Target, a bacterial HEAT repeat domain-containing protein: MRGREFKRYVRELLNTSDTDTIMNELREIPARRIVNTLFPLLPDTDPNIKWKAVTLMGVFVTRLAEDSMENARVIVRRLMWNLNDESGGIGWGCPEAMGEILYCHHGLAEEYSRILISYIRKDGNYQETELLQRGLLWGIGRLAQARPEYVRDSAPLILPYLESRDPGVRGLALWALNMLDTDDTGDIPERLKTDASEIRIYMNHRLVDFRIKDLAQGTYRDS

Starting design, a 65-residue minibinder: SDEEILEDMEDLEKDFESNVKEAKTIFKQGKKEGESPETVAEVIRMIFADFIENLEELLKMIENA

Here is the predicted structure of the unmutated complex.
């Protein structure tokens, strides 16, 4: 299949199919070719395309690692260097993809979890852009769902983000704290309990609507 | 068809421009972090891998036209 046809095929497949169908359709394609086709979809403005691309990055980078751990490391470095780019858009979706990859693959999580967390540290590789902060907080919360040992001590680093002017950052910070599931989350600011701002969080392969006040009071369920 | 070949060339041009922009980012960020030249080149090679394959496929289409 020609490159233009393959890119169109993959985008249409993401647009029309669930994750399990996509994985089955692409099972015979080299993981590197799939991963390269997914990269420009990570910043896609259609959230269905973006989040399927994020999910599939986890799947196919894990498959790539089975063939060559070094090639999987190359992908993670590519994500890291793109998210550090100051020239706009190219890094959008990279924090989410990095979080999903570390969720899916223990060895990569061991190597790169501290780096992922460093992007929310003021004394680390701090990212100022609110869109990247949303992606980073999602990635950390996602990693917590599989591998809490790599992120458990991050709660103090997340707490300042509860004060963000951006409701996406506030809500994802609160969600990430909930995913850490630690008694040491500290005091949730009282104003969050009346914060009616709405956010959408990718969970269980779908976008779920939340109000921040519901996250603050622990009234949501993942089922 | 000749129209399909020309459309594929235009797509390759867009891919090349995108790959070069990303490769510049990788080069700058890799050097900033003190990464080895070999590692930076490996990432850039992966960025261009699909372009090279797609160009080879296009050349085969032209040979068969």
């Amino acid at each position: 299949m020609r490159g233009r046809e393959f890119k169109r095929y993959v985008r249409e497949l993401l647009n029309t199919s669930d994750t399990d169908t996509i994985m089955n359709e692409l099972r015979e394609i080299p993981a590197r070719r799939i991963v390269n086709t997914l990269f420009p979809l990570l910043p896609d403005t259609d959230p269905n395309i973006k989040w399927k691309a994020v999910t599939l990055m986890g799947v196919f980078v894990t498959r790539l690692a089975e063939d060559s751990m070094e090639n999987a490391r190359v992908i993670v470095r590519r994500l890291m260097w793109n998210l550090n780019d100051e020239s706009g858009g190219i890094g959008w979706g990279c924090p989410e993809a990095m979080g999903e990859i570390l969720y899916c693959h223990h060895g990569l999580a061991e190597e790169y979890s501290r780096i992922l967390i460093s992007y929310i540290r003021k004394d680390g590789n701090y990212q100022e852009t609110e869109l990247l902060q949303r992606g980073l907080l999602w990635g950390i919360g996602r990693l917590a769902q599989a591998r809490p040992e790599y992120v458990r001590d991050s709660a103090p680093l997340i707490l300042p983000y509860l004060e963000s002017r951006d409701p996406g950052v506030r809500g994802l910070a609160l969600w990430a704290l909930n995913m850490l599931d630690t008694d040491d989350t500290g005091d949730i600011p009282e104003r969050l309990k009346t914060d009616a701002s709405e956010i959408r969080i990718y969970m269980n392969h779908r976008l779920v609507d939340f109000r921040i006040k519901d996250l603050a009071q622990g009234t949501y369920r993942d089922s | 068809s000749d129209e399909e070949i020309l459309e594929d060339m235009e797509d390759l041009e867009k891919d090349f421009e995108s790959n070069v922009k990303e490769a510049k980012t990788i080069f700058k960020q890799g050097k900033k972090e003190g990464e080895s030249p070999e590692t930076v080149a490996e990432v850039i090679r992966m960025i261009f891998a699909d372009f090279i394959e797609n160009l080879e496929e296009l050349l085969k289409m032209i040979e068969n036209a």

The site was mostly helical and rich in basic residues. On the target, Arg2, Arg4 and Lys7 formed a positive patch near the N-terminus, Arg32, Arg33 and Asn36 formed a polar patch, and Val74, Ile75, Arg78 and Trp81 offered surface for packing. The binder's first helix ran from the N-terminal patch to Trp81, and its second lay across Val74 and the polar patch.

All structures and binding effects here came from computational models, with nothing measured. Each mutant was made from and compared with the reference, the best design so far, which was initially the starting design.

## Mutant 1: Ile26Trp/Glu53Pro

Ile26Trp/Glu53Pro was predicted to bind far worse, and was dropped. Ile26, in the first helix, had packed against target Arg78 and Trp81, while Glu53, in the second, formed a salt bridge with target Arg33. The mutant could not be placed reliably on the target. Tryptophan may have been too bulky, and proline both removes the charge and disrupts helices, so either could have been responsible.

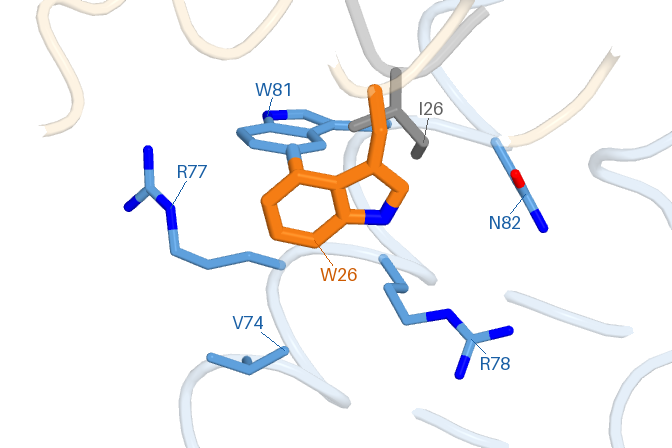
Ile26Trp near target Arg78 and Trp81, with the old side chain gray, the new one orange and target residues blue. Throughout, dashed lines are the polar contacts of just the one model drawn; the description keeps to bonds found in a majority of the models.

## Mutant 2: Gln29Phe/Ile47Trp

Predicted affinity decreased sharply with Gln29Phe/Ile47Trp, and the reference stood. Gln29, in the first helix, had rested on target Trp81 and Asn84, and Ile47, in the second, on target Arg78. No dependable binding mode emerged. The aromatic rings may have crowded this region, though their effects could not be separated.

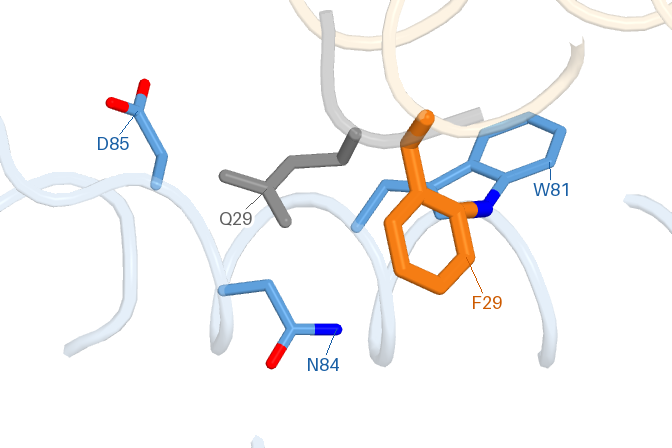
Gln29Phe beside target Trp81, Asn84 and Asp85.

## Mutant 3: Asp11Phe

Asp11Phe left predicted binding essentially unchanged and was not kept. In the first helix, Asp11 had packed on target Arg4 and paired with Lys7. Phenylalanine lay against target Gly3, Arg4 and Lys7, while binder Asn54 lost its hydrogen bond to target Arg33. The added packing may have offset the lost polar interactions.

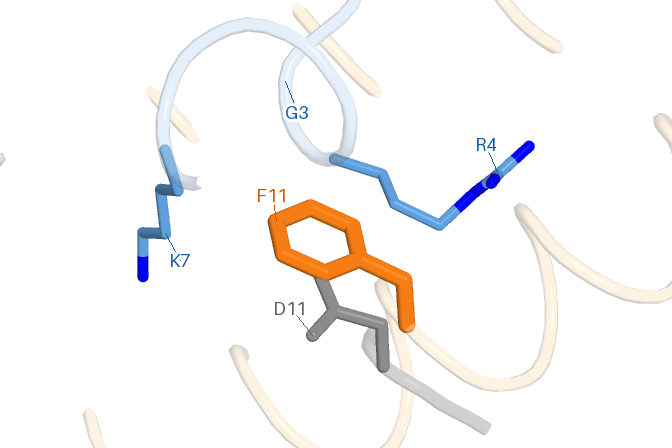
Asp11Phe with target Gly3, Arg4 and Lys7.

## Mutant 4: Glu7Lys

With Glu7Lys, predicted affinity stayed about level, and so the reference remained. This first-helix charge reversal replaced a salt bridge to target Arg4 with simple packing. Binder Glu4, a helical turn away, gained salt bridges to target Arg2 and Arg4, which probably compensated.

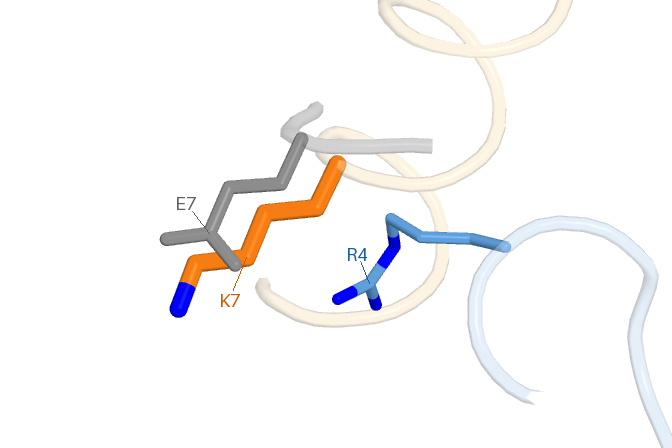
Glu7Lys next to target Arg4.

## Mutant 5: Asp8Glu/Gln29Met

Asp8Glu/Gln29Met reduced predicted binding and was set aside. Asp8, in the first helix, had bridged target Arg2 and Arg4, but the longer glutamate held no lasting contact. Met29 retained the packing on target Trp81 and Asn84 and also reached Asp85. Binder Asp11 switched from target Lys7 to Arg4, and binder Glu57 paired with target Arg2. Losing the Asp8 bridges was a plausible cause, although methionine may have contributed.

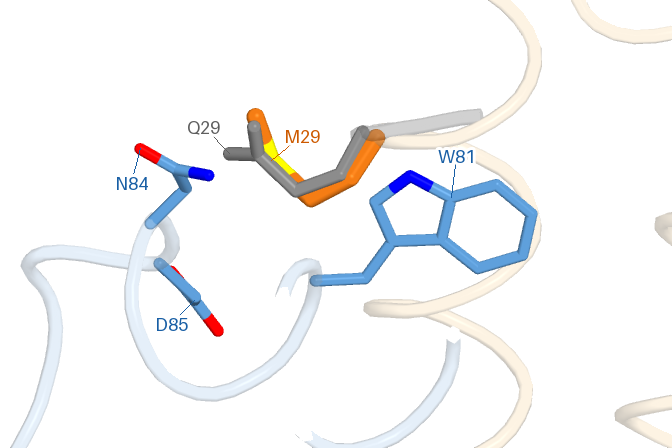
Gln29Met with target Trp81, Asn84 and Asp85.

## Mutant 6: Gln29Asp

Gln29Asp was predicted to bind much worse and went no further. Aspartate still touched target Trp81, but lost Asn84 and brought a negative charge close to target Asp85. Binder Glu22 also came off target Ile90, and binder Asn54 lost its hydrogen bond to target Arg33. Repulsion from Asp85 was the likeliest explanation: even a largely basic site can have a corner unsuited to acids.

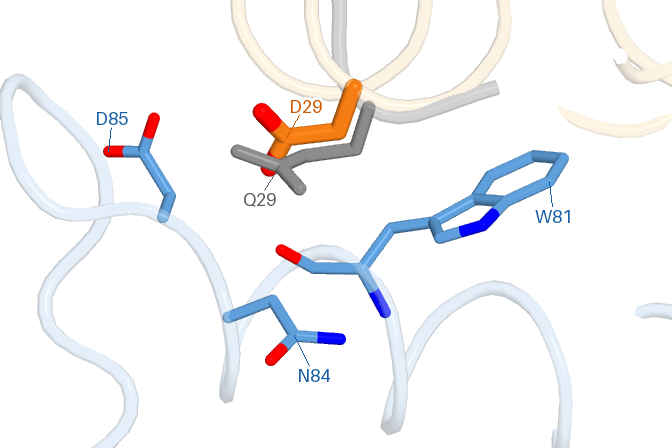
Gln29Asp near target Trp81, Asn84 and Asp85.

## Mutant 7: Glu4Asn

Glu4Asn made little difference to predicted binding and was not adopted. Near the start of the binder's first helix, both glutamate and asparagine only grazed target Arg2 and Arg4. There was apparently little to lose by removing this charge.

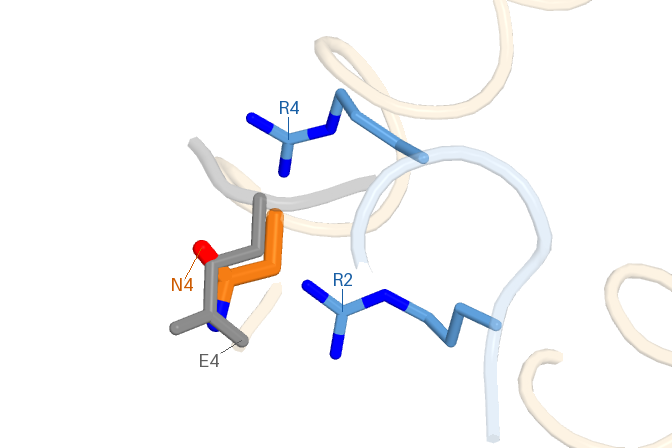
Glu4Asn near target Arg2 and Arg4.

## Mutant 8: Glu22Gln/Asp50Leu

A large decrease in predicted affinity followed Glu22Gln/Asp50Leu, and both mutations were discarded. Glu22, midway along the first helix, had formed a salt bridge with target Arg78, hydrogen-bonded to Asn82 and packed on Ile90. Asp50, in the second helix, had rested on target Asn36. The modelled complex became too uncertain to interpret. Glutamine cannot form the salt bridge and leucine may fit poorly among polar groups, but neither was tested alone.

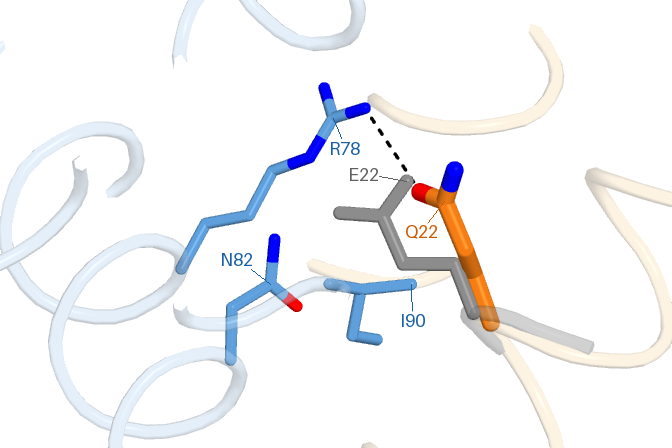
Glu22Gln with target Arg78, Asn82 and Ile90.

## Mutant 9: Asp11Glu/Glu22Asp

Predicted binding was greatly reduced for Asp11Glu/Glu22Asp, which was rejected. Both charges were preserved, yet no reliable placement was found. A shorter residue 22 may have failed to span target Arg78 and Asn82. Since binder position 11 had tolerated phenylalanine, position 22 was the stronger suspect, though this remained an inference.

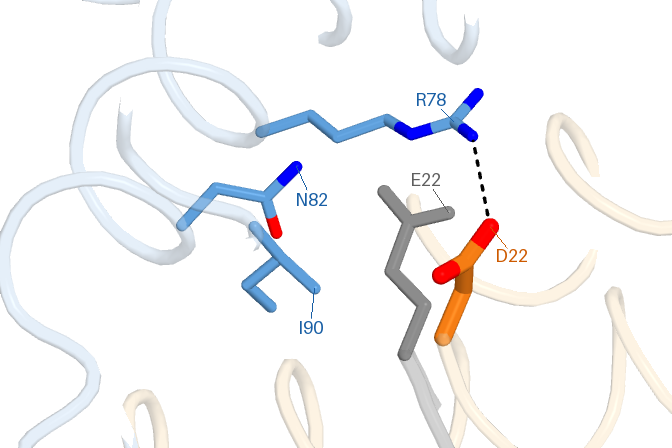
Glu22Asp with target Arg78, Asn82 and Ile90.

## Mutant 10: Val43Met

The Val43Met mutant was predicted to bind worse, so valine stayed. From the second helix, Val43 had packed among target Val74, Arg78 and Trp81, whereas methionine traded Arg78 for Arg77. Binder Glu22 lost its packing on target Ile90, Gln29 its packing on target Asn84, and Glu33 its hydrogen bond to target Trp81. Binder Asn54 gained a hydrogen bond to the backbone of target Gly3. The longer side chain probably nudged the first helix away from its partners.

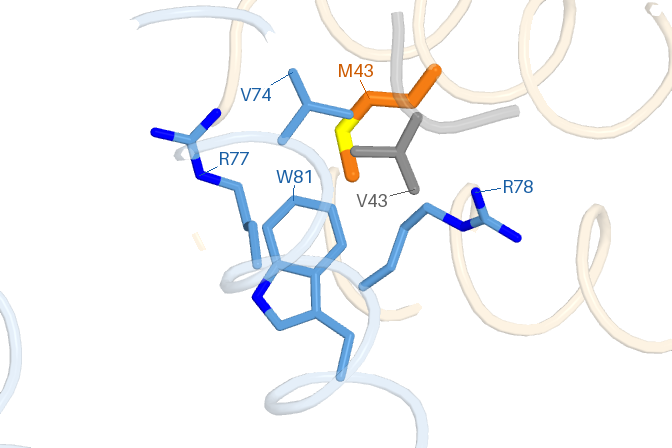
Val43Met among target Val74, Arg77, Arg78 and Trp81.

## Mutant 11: Glu53Asp/Asn54Leu

Glu53Asp/Asn54Leu lowered predicted affinity and was not retained. These second-helix neighbours had both engaged target Arg33, through a salt bridge and a hydrogen bond respectively. Asp53 made no persistent contact, Leu54 packed on target Gly3, and binder Asp11 moved from target Lys7 to Arg4. Leaving Arg33 without either partner was a likely cost.

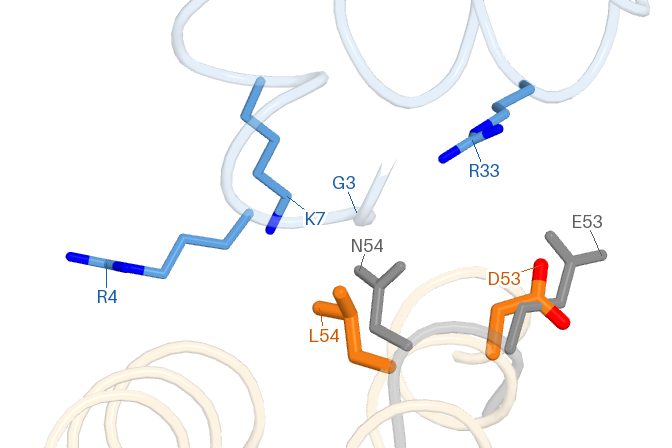
Asn54Leu and Glu53Asp with target Gly3, Arg4, Lys7 and Arg33.

## Mutant 12: Glu4Asp

Predicted binding was about the same with Glu4Asp, and the reference was kept. Aspartate formed a salt bridge with target Arg4, which the binder's glutamate had only brushed. That arginine was already paired with binder Glu7 and Asp8, so another acid may have had little to add.

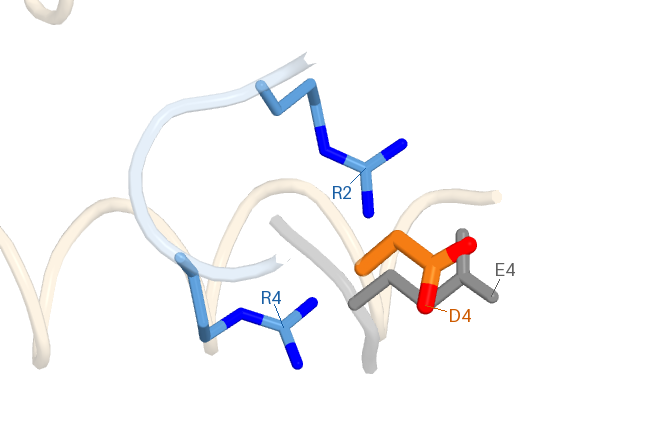
Glu4Asp beside target Arg2 and Arg4.

## Mutant 13: Asp50Asn

Asp50Asn improved predicted binding and became the reference. Aspartate had merely packed on target Asn36. Asparagine packed on target Arg33 and Asn36, and hydrogen-bonded to Arg32, Thr37 and the backbone of Arg33. An amide can donate hydrogen bonds as well as accept them, which probably suited this polar patch better than a carboxylate, despite the nearby arginines.

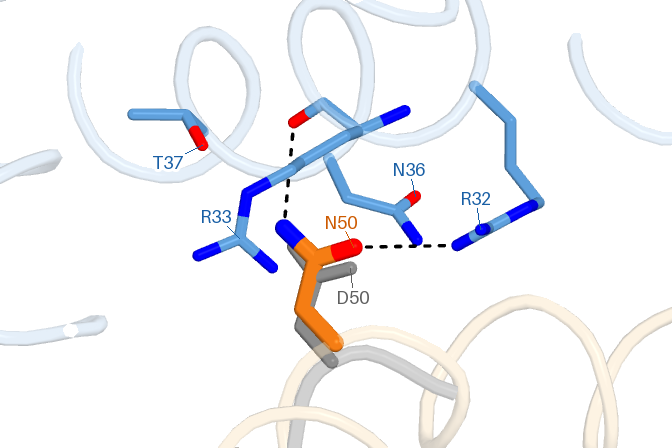
Asp50Asn with target Arg32, Arg33, Asn36 and Thr37.

## Mutant 14: Glu4Tyr/Ala49Asp

Glu4Tyr/Ala49Asp was predicted to bind worse than the new reference and was dropped. Binder Tyr4 scarcely reached target Arg2. In the second helix, Ala49 had packed on target Arg32, and Asp49 formed a salt bridge with it. Binder Glu42 also paired with Arg32 and moved away from target Glu70, while binder Met46 exchanged target Asn71 for Val35 and Asn36. However, binder Asn50 lost its hydrogen bond to the backbone of target Arg33. That loss may have outweighed the new bridges, though the contacts did not settle the cause.

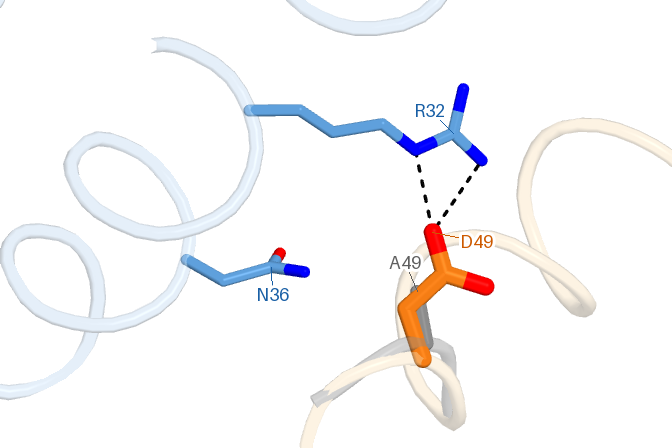
Ala49Asp near target Arg32 and Asn36.

## Mutant 15: Glu53Asp

On its own, Glu53Asp left predicted affinity roughly unchanged and was not carried forward. In this reference, Glu53 bridged target Arg32 and Arg33, while aspartate reached only Arg32. Binder Asn54 remained available to Arg33, which may explain the difference from mutant 11, although that mutant also lacked Asn50.

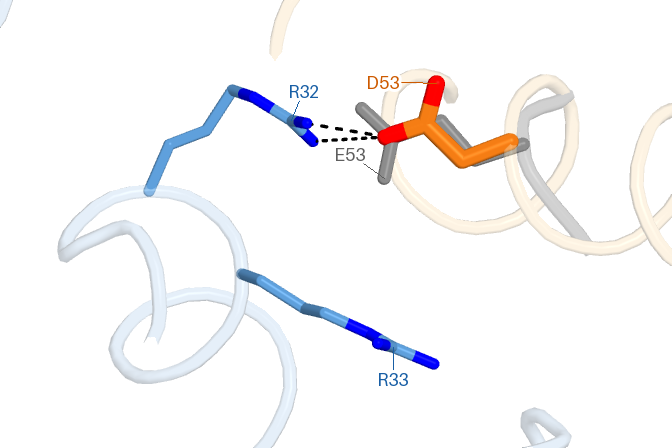
Glu53Asp with target Arg32 and Arg33.

## Mutant 16: Thr25His/Val40Ile

No clear change in predicted binding came from Thr25His/Val40Ile, and neither was kept. In the first helix, His25 packed on target Asp85 as threonine had, and added a hydrogen bond to the backbone of Trp81. In the second, Ile40 was as marginal to target Trp81 as valine. Binder Ile26 lost contact with target Arg78, and binder Glu33 its hydrogen bond to target Asn84, so gains and losses may have cancelled.

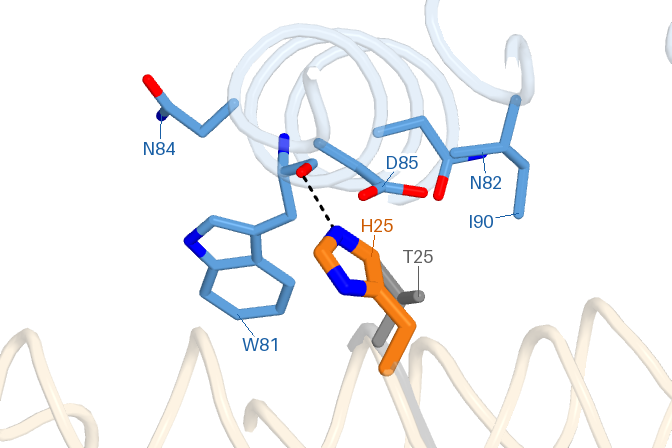
Thr25His near target Trp81, Asn84 and Asp85.

## Mutant 17: Glu4Arg/Asp8Glu

Predicted affinity decreased with Glu4Arg/Asp8Glu, leaving the reference in place. The binder's new arginine found no stable partner. Glu8 lost the salt bridges to target Arg2 and Arg4, and binder Asp11 again shifted from target Lys7 to Arg4. The resemblance to mutant 5 suggested that position 8 needed the shorter acid, though a positive charge beside this basic patch may also have hurt.

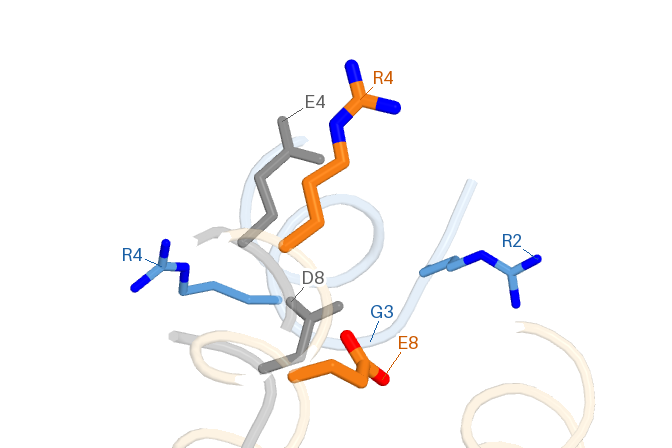
Asp8Glu and Glu4Arg with target Arg2, Gly3 and Arg4.

## Mutant 18: Thr25Val/Asn54Asp

Thr25Val/Asn54Asp was predicted to bind better and became the reference. Val25 packed on target Asp85, as the similarly shaped threonine had. Asp54 kept its packing on target Gly3 and turned the hydrogen bond with Arg33 into a salt bridge. The added charge was the more visible explanation, but valine could have shared the credit.

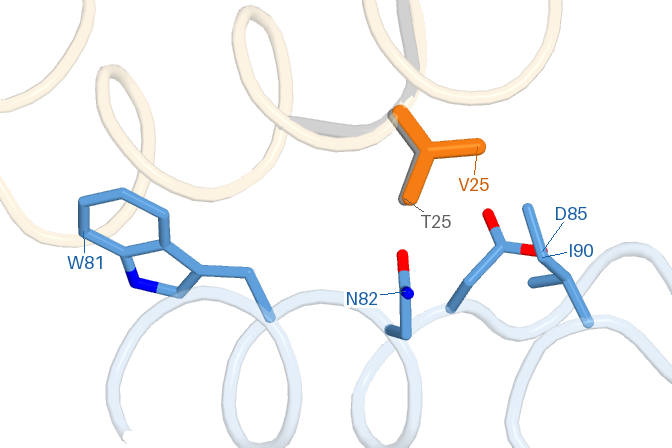
Thr25Val with target Trp81, Asn82, Asp85 and Ile90.

## The final design

The best design carried Thr25Val/Asp50Asn/Asn54Asp: SDEEILEDMEDLEKDFESNVKEAKVIFKQGKKEGESPETVAEVIRMIFANFIEDLEELLKMIENA

It was predicted to bind far better than the starting design, and its interface was modelled with confidence.

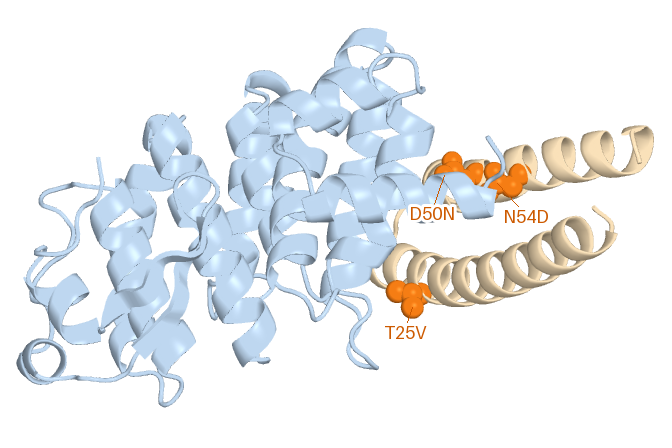
The final complex, with the target pale blue, the binder pale orange and the side chains that differ from the start as orange spheres.

## What this target wants

The predictions favored precisely placed acids facing the target's arginines. On the binder, these were Asp8 against target Arg2 and Arg4, Glu22 against Arg78, and Glu53 and Asp54 against Arg32 and Arg33. Length appeared to matter at positions 8 and 22, although both were changed only in double mutants. Position 50 favored asparagine, whose neutral amide hydrogen-bonded within the polar patch around target Thr37, and this was the only improvement traced to a single mutation.

Around target Val74, Arg78 and Trp81, the models favored keeping the aliphatic packing of binder Ile26, Val43, Met46 and Ile47, with neutral Gln29 alongside. Binder positions 7 and 11 each tolerated a very different side chain, and position 4 tolerated asparagine or aspartate.

The predictions argued against an acid at binder position 29, near target Asp85, and against methionine at 43. Less directly, they disfavored large aromatics at 26, 29 and 47, proline at 53, and leucine at 50 or 54. A new salt bridge did not reliably raise predicted affinity, so it is worth checking which existing contacts it displaces.